# Designing a minibinder against a Streptomyces DUF6292 protein

The target was a DUF6292 family protein from an unclassified Streptomyces.

Target sequence: MTTRKVDSRTLATAVGHYMKAVSKELVSRGIAVGAVRSCGPYKAEEHAFDDVEGEVSVAADGAGRPDYVLHWSGVSGWGIGPDQKIPFLRCARWMHAGLLPQPAQVASFCTSFAQNPSRAGYKDAPTYRYAGEEFPDLVRRLAVHTPAEEQPRISCHAAVSARSSLRRPFLS

Starting binder sequence: MKHVTMGKSEAKRAVRTLKKVQKENPGLSKEELVKEAFKIFKKQAEEGGTQGYTDEEIIQYLEKVVDFAKKNGSFDSVLDMIDQ

This is the structural model for those sequences.
Amino acid sequence: MTTRKVDSRTLATAVGHYMKAVSKELVSRGIAVGAVRSCGPYKAEEHAFDDVEGEVSVAADGAGRPDYVLHWSGVSGWGIGPDQKIPFLRCARWMHAGLLPQPAQVASFCTSFAQNPSRAGYKDAPTYRYAGEEFPDLVRRLAVHTPAEEQPRISCHAAVSARSSLRRPFLS
Amino acid sequence: MKHVTMGKSEAKRAVRTLKKVQKENPGLSKEELVKEAFKIFKKQAEEGGTQGYTDEEIIQYLEKVVDFAKKNGSFDSVLDMIDQ
Repeated sequence: MTTRKVDSRTLATAVGHYMKAVSKELVSRGIAVGAVRSCGPYKAEEHAFDDVEGEVSVAADGAGRPDYVLHWSGVSGWGIGPDQKIPFLRCARWMHAGLLPQPAQVASFCTSFAQNPSRAGYKDAPTYRYAGEEFPDLVRRLAVHTPAEEQPRISCHAAVSARSSLRRPFLS
Repeated sequence: MKHVTMGKSEAKRAVRTLKKVQKENPGLSKEELVKEAFKIFKKQAEEGGTQGYTDEEIIQYLEKVVDFAKKNGSFDSVLDMIDQ
């Protein structure tokens, strides 16, 4: 493995910017939002299924409805579920719109869930890529959400050597 | 009241860290277990770029995981529940 890998911290920051873009869209629609969170995969090979994730907490309207959490998975994309008293998130519905739908699409999914959970999205989590798979296209696509003042001077970022990679030797 | 939660990968990492520390140090109190697990979890989080949590939120989360594991019998039971 002589190819350069994307730093997990860089990936988590890029995902964080995408979470913030979704959060801003929710706010523009008058929806109260809470924490924005992200994490990247660890460099240690402790768990084959660890991957990048993100989260946007959403406050329920004061109509006695529970709060809920929008979750983003680098494997499955967007899911949503009610905030529960267990120490891990369980998504009740999944959007099934790929890994990186536009923030407006995610906000509409959130609104649909709030109005009628059984009609928003799908019950099963899709698989768009395997956990830990190299994802140069993901980083490039996430970069559109990075504020211009935070982008690196070299905007082209080549990352290679994924298991699913039948791609040409260089394509950014 | 805010509830600190984590996604599937972070939750599993927290549970496994707590399990490892407890196995290596079987006499620790809850407070001691959480304190030691926090050191490991924070170092891993820095390497993986975890963002959006304060140190206090991470500690509170680890405490909740310990309480939840005691209620459900073991850390292994919690890992099984996360994978469901």

All structures and binding effects described here were predicted by computation, and none was measured in a laboratory.

1. The swap E10->G left predicted affinity essentially unchanged. In the binder's first helix, E10 had rested against target C39, whereas glycine only grazed target E53. Glutamate apparently contributed little here, or its contact was offset by the cost of an acid near E53. The starting design remained the baseline.

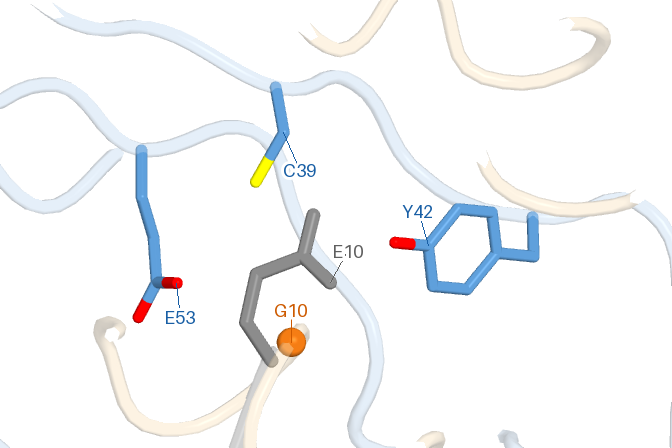
E10->G near target C39, Y42 and E53, with the old side chain in gray, the new in orange and target residues in blue. Dashes in these pictures mark polar contacts in a single prediction; only those that persist from model to model count as bonds in the text.

2. K8->N/T50->H made no clear difference to the calculation and was set aside. The backbone of binder K8, in the first helix, had hydrogen-bonded to target E53. N8 bonded instead to the backbone of target L89, which lost its bond to binder M6. Binder A11 met target F88, and loop residue H50 lay against target C39 as threonine had. Contacts seem to have been traded without net benefit.

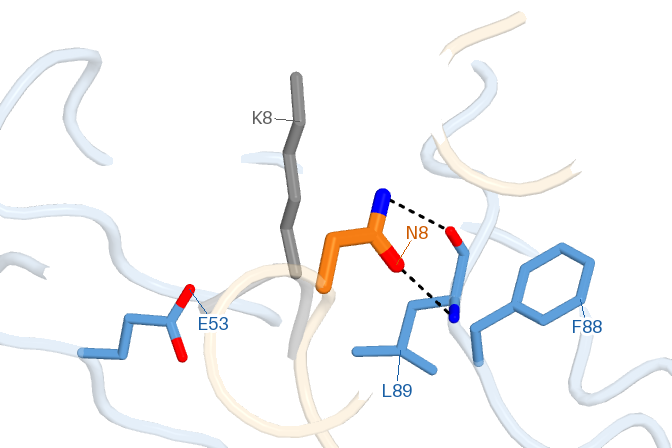
K8->N with target E53, F88 and L89.

3. S9->H produced a predicted gain and became the baseline. This first-helix serine had touched target D50 and bonded through its backbone to target E53. Histidine packed against target F49, while its backbone bonded to target Y42. Some contacts lapsed, but binder K20, Q51 and K64 gained partners in target E45, A12 and P87, respectively. A larger, polar ring plausibly suited this aromatic and acidic loop better than serine.

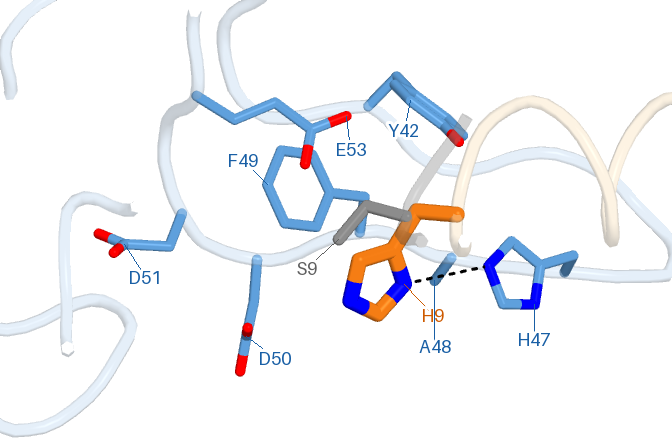
S9->H beside target Y42, H47, F49, D50, D51 and E53.

4. With H3->S/Q51->N, predicted affinity fell, and the baseline stood. Near the binder's N terminus, H3 had packed against and hydrogen-bonded to target D83, which serine scarcely reached. In the loop after the second helix, N51 bonded to target S38 but lacked glutamine's contacts with target A12 and T13. Both side chains had become shorter, and either loss of reach could have been responsible.

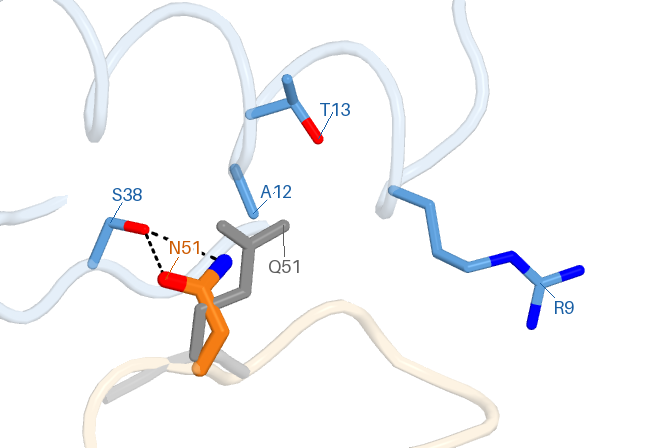
Q51->N with target R9, A12, T13 and S38.

5. R13->I was disfavored by the calculation and dropped. Isoleucine lay against target Y42 and H47 just as this first-helix arginine had, so the local contacts did not explain the result. Elsewhere, the backbone bonds from binder G7 to target E55 and from binder H9 to target Y42 disappeared. A long, positive side chain may be a better match for the acidic target loop nearby.

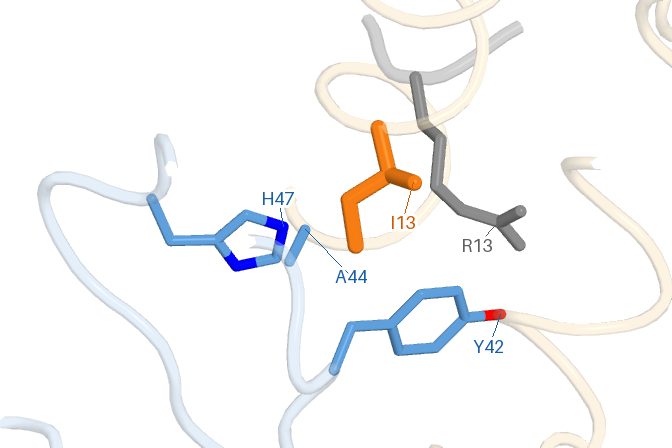
R13->I with target Y42, A44 and H47.

6. M1->Q/G52->A brought a large predicted loss and was discarded. The binder's terminal methionine had lain across target S57, V58 and D67, but glutamine found no lasting partner. The backbone of loop residue G52 had bonded to target R37, while A52 merely brushed target P169 and F170 in an altered pose. Binder G48 also lost its bond to target G40. The loop may need glycine's conformational freedom, although the two swaps were not separated.

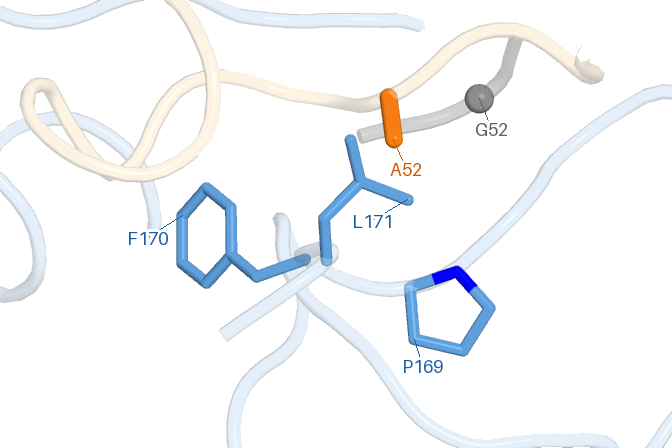
G52->A with target P169, F170 and L171, the old binder overlaid on the new pose.

7. G48->S was neutral in the calculation, so the baseline was kept. In the binder's second helix, serine preserved the backbone hydrogen bond to target G40, an interaction that needs no particular side chain. Binder T50 picked up target C39, while binder K20 lost its salt bridge to target E45. There was apparently room for a small side chain.

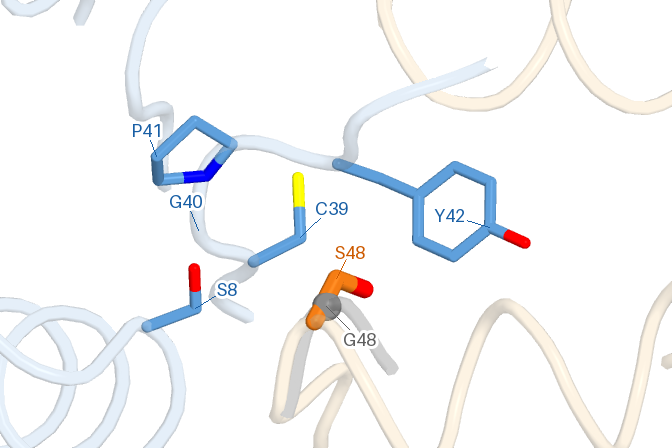
G48->S with target S8, C39, G40, P41 and Y42.

8. The K20->R/I82->F variant was expected to be a weaker binder and went no further. K20, in the first helix, had formed a salt bridge with target E45, but arginine made no persistent contact despite its matching charge. In the fourth helix, F82 met target F88 as isoleucine had. Variant 7 had shed the same salt bridge without penalty, so that loss alone was an unconvincing explanation, and neither swap could be singled out.

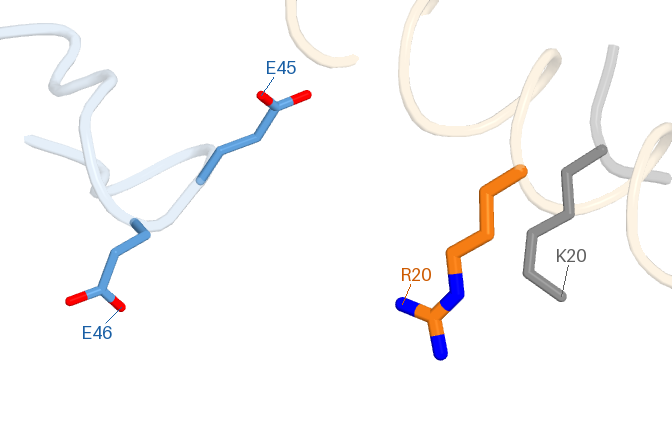
K20->R with target E45 and E46.

9. T5->R was predicted to destabilize the complex and was not retained. In the binder's N-terminal loop, threonine had hydrogen-bonded to the backbone of target I86 and F88. Arginine instead formed salt bridges with target E55 and D83, bonded to S57 and packed on V69, but it also approached the positive target R37. Repulsion and the cost of confining a long, charged side chain may have outweighed the new interactions.

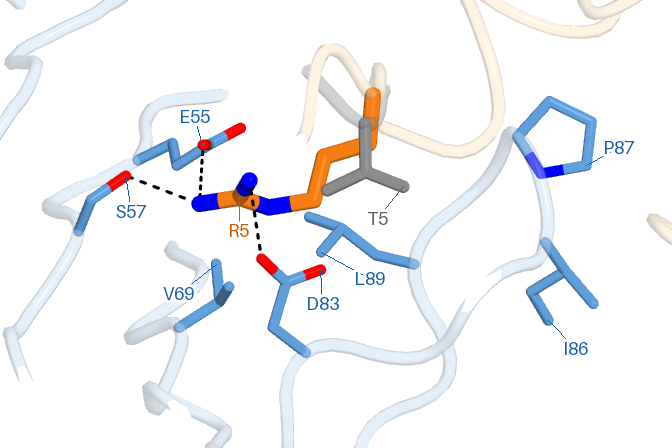
T5->R among target E55, S57, V69, D83, I86, P87 and L89.

10. Predicted affinity held level with M1->F, and the baseline kept methionine. The ring retained the binder terminus's contacts with target S57, V58 and D67 and extended them to V33, G34 and A59. Meanwhile, binder T5 lost its bond to target F88, and binder K64 left target P87. Broader coverage by a probably mobile chain end seemed to be worth little.

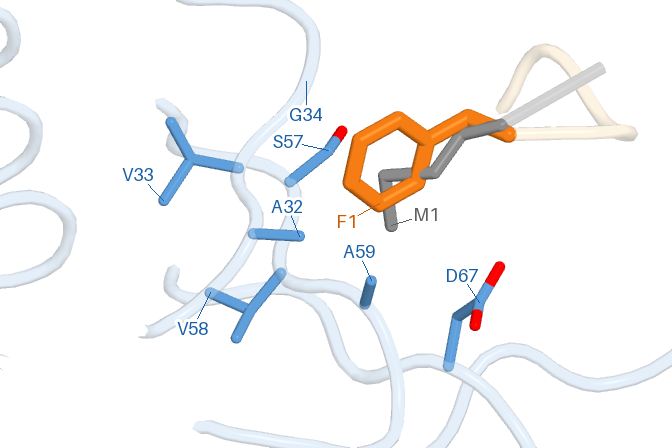
M1->F with target V33, G34, S57, V58, A59 and D67.

11. For G7->E, predicted affinity fell sharply, and the swap was rejected. Glycine, just ahead of the binder's first helix, had bonded through its backbone to target E55. Glutamate pressed against target E53 and H71, putting its negative charge close to both E53 and E55. Binder H9 also lost hold of target Y42 and F49. Charge repulsion, perhaps compounded by crowding, was the likely cause.

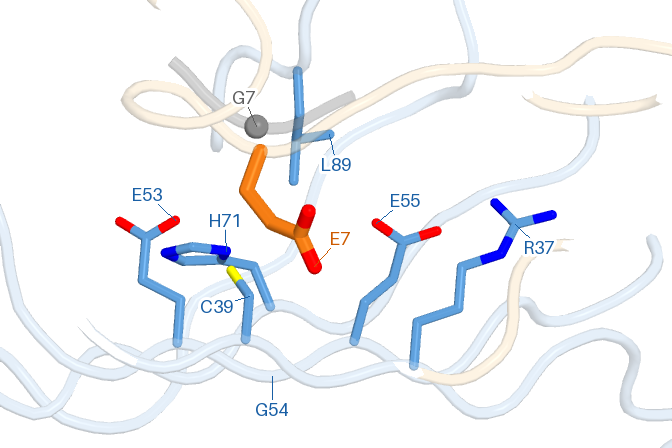
G7->E with target R37, E53, E55, H71 and L89.

12. E47->K/Q51->E gave a predicted loss, leaving the baseline in place. In the binder's second helix, E47 had only skimmed target S8 and P41, and lysine made no stable contact. E51 reproduced glutamine's contacts with target A12, T13 and S38, but binder G48 lost its backbone bond to target G40. Either charge change might have unsettled this segment.

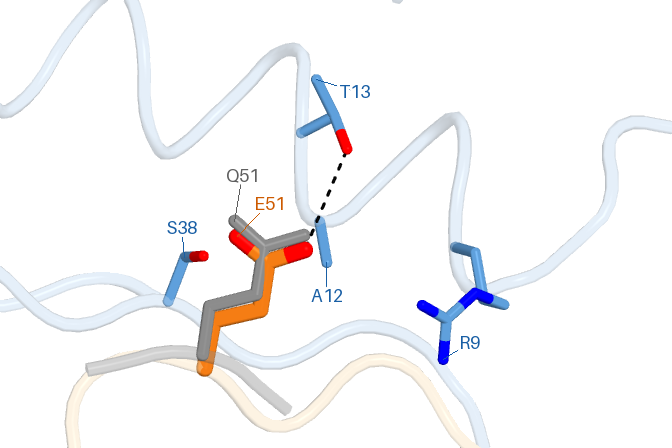
Q51->E with target R9, A12, T13 and S38.

13. E10->L was favored by the calculation and joined H9 in the new baseline. By this stage, binder E10 only grazed target C39, Y42 and E53, whereas leucine packed against C39. Binder H9 settled against target D50 and D51, and binder R13 formed a salt bridge with D50, although hydrogen bonds from binder T5, G7 and H9 lapsed. Glycine had removed the acid without benefit on the starting design, suggesting that leucine's nonpolar bulk mattered.

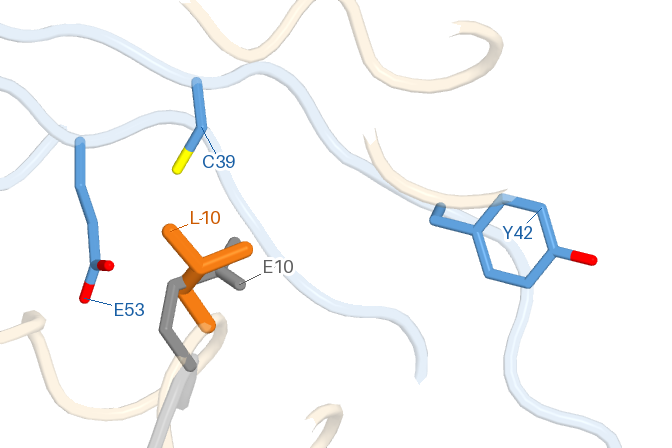
E10->L with target C39, Y42 and E53.

14. V4->I lowered predicted affinity and was left behind. In the binder's N-terminal loop, both valine and the slightly larger isoleucine made only glancing contact with target R37. The contacts offered no explanation for the difference.

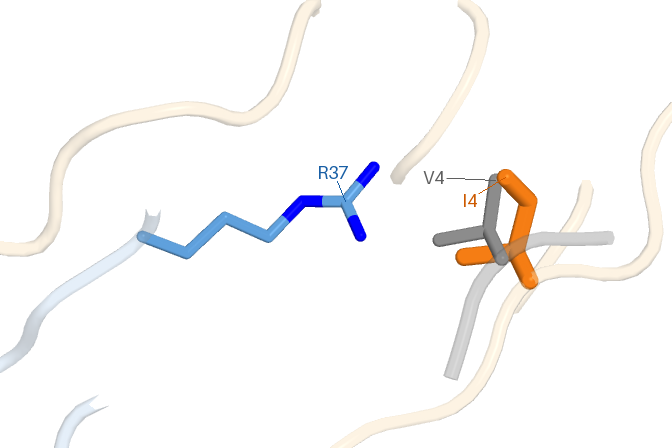
V4->I beside target R37.

15. G48->S/Y61->H was predicted to stabilize the complex, and both swaps were kept. Binder S48 maintained the backbone bond to target G40 and now packed against G40 and Y42, while binder E47 gained a hydrogen bond to Y42. In the third helix, H61 matched tyrosine's packing on target P87 and its bond to that residue's backbone. G48->S alone had been neutral on an earlier baseline, so the gain could have come from histidine, from the pair, or from serine in its new setting.

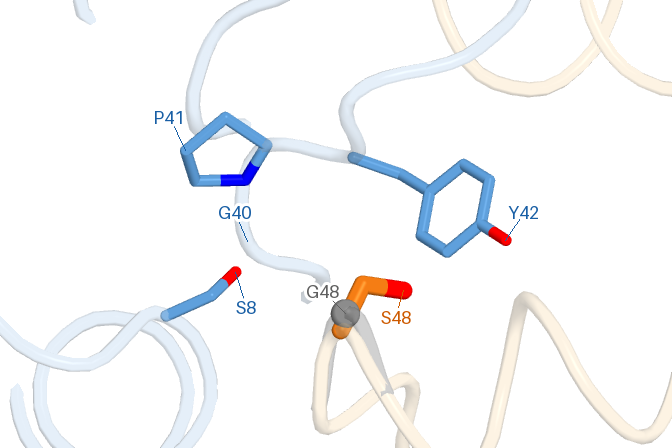
G48->S with target S8, G40, P41 and Y42.

The best design overall carried S9->H/E10->L/G48->S/Y61->H. It showed a large predicted gain over the start, and its interface was modelled with confidence.

Final binder sequence: MKHVTMGKHLAKRAVRTLKKVQKENPGLSKEELVKEAFKIFKKQAEESGTQGYTDEEIIQHLEKVVDFAKKNGSFDSVLDMIDQ

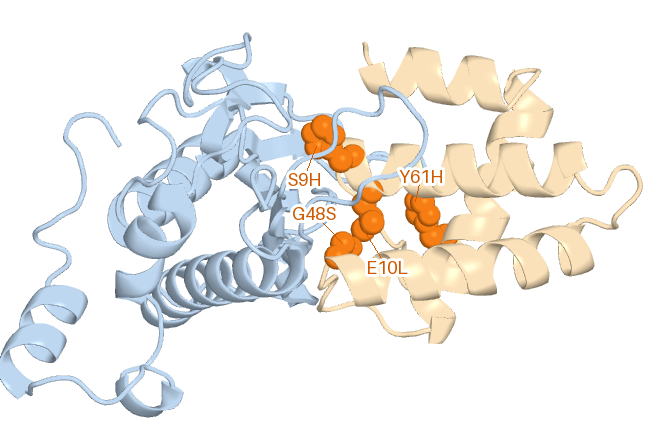
The final complex, with the target in pale blue, the binder in pale orange and side chains that differ from the start as orange spheres.

The predictions favored a binder that engaged three parts of this target. At C39, Y42 and the acidic D50, D51 and E53, they preferred a polar ring at binder position 9, a nonpolar leucine at 10 and arginine over isoleucine at 13. Along target R37 to G40, the binder made backbone hydrogen bonds through S48, Q51 and G52, supported by Y53 and E57 against R37. Small residues at 48 and 52 and a glutamine at 51 able to reach target T13 fitted this arrangement, though 51 and 52 were only varied alongside other positions. At target I86 to L89, binder A11, V65, F68 and I82 supplied nonpolar packing, M6 paired backbones with L89, and position 61 offered a ring that could hydrogen-bond to P87. Of these last positions, only 61 and 82 were varied.

Above all, the calculation disfavored an acid in place of binder G7, beside target E53 and E55, and the combination of glutamine at 1 with alanine at 52. It also preferred valine to isoleucine at 4 and threonine to arginine at 5. Added contacts did not by themselves raise predicted affinity, and the clearest single-swap gains came from matching the first helix to the target's local shape and charge.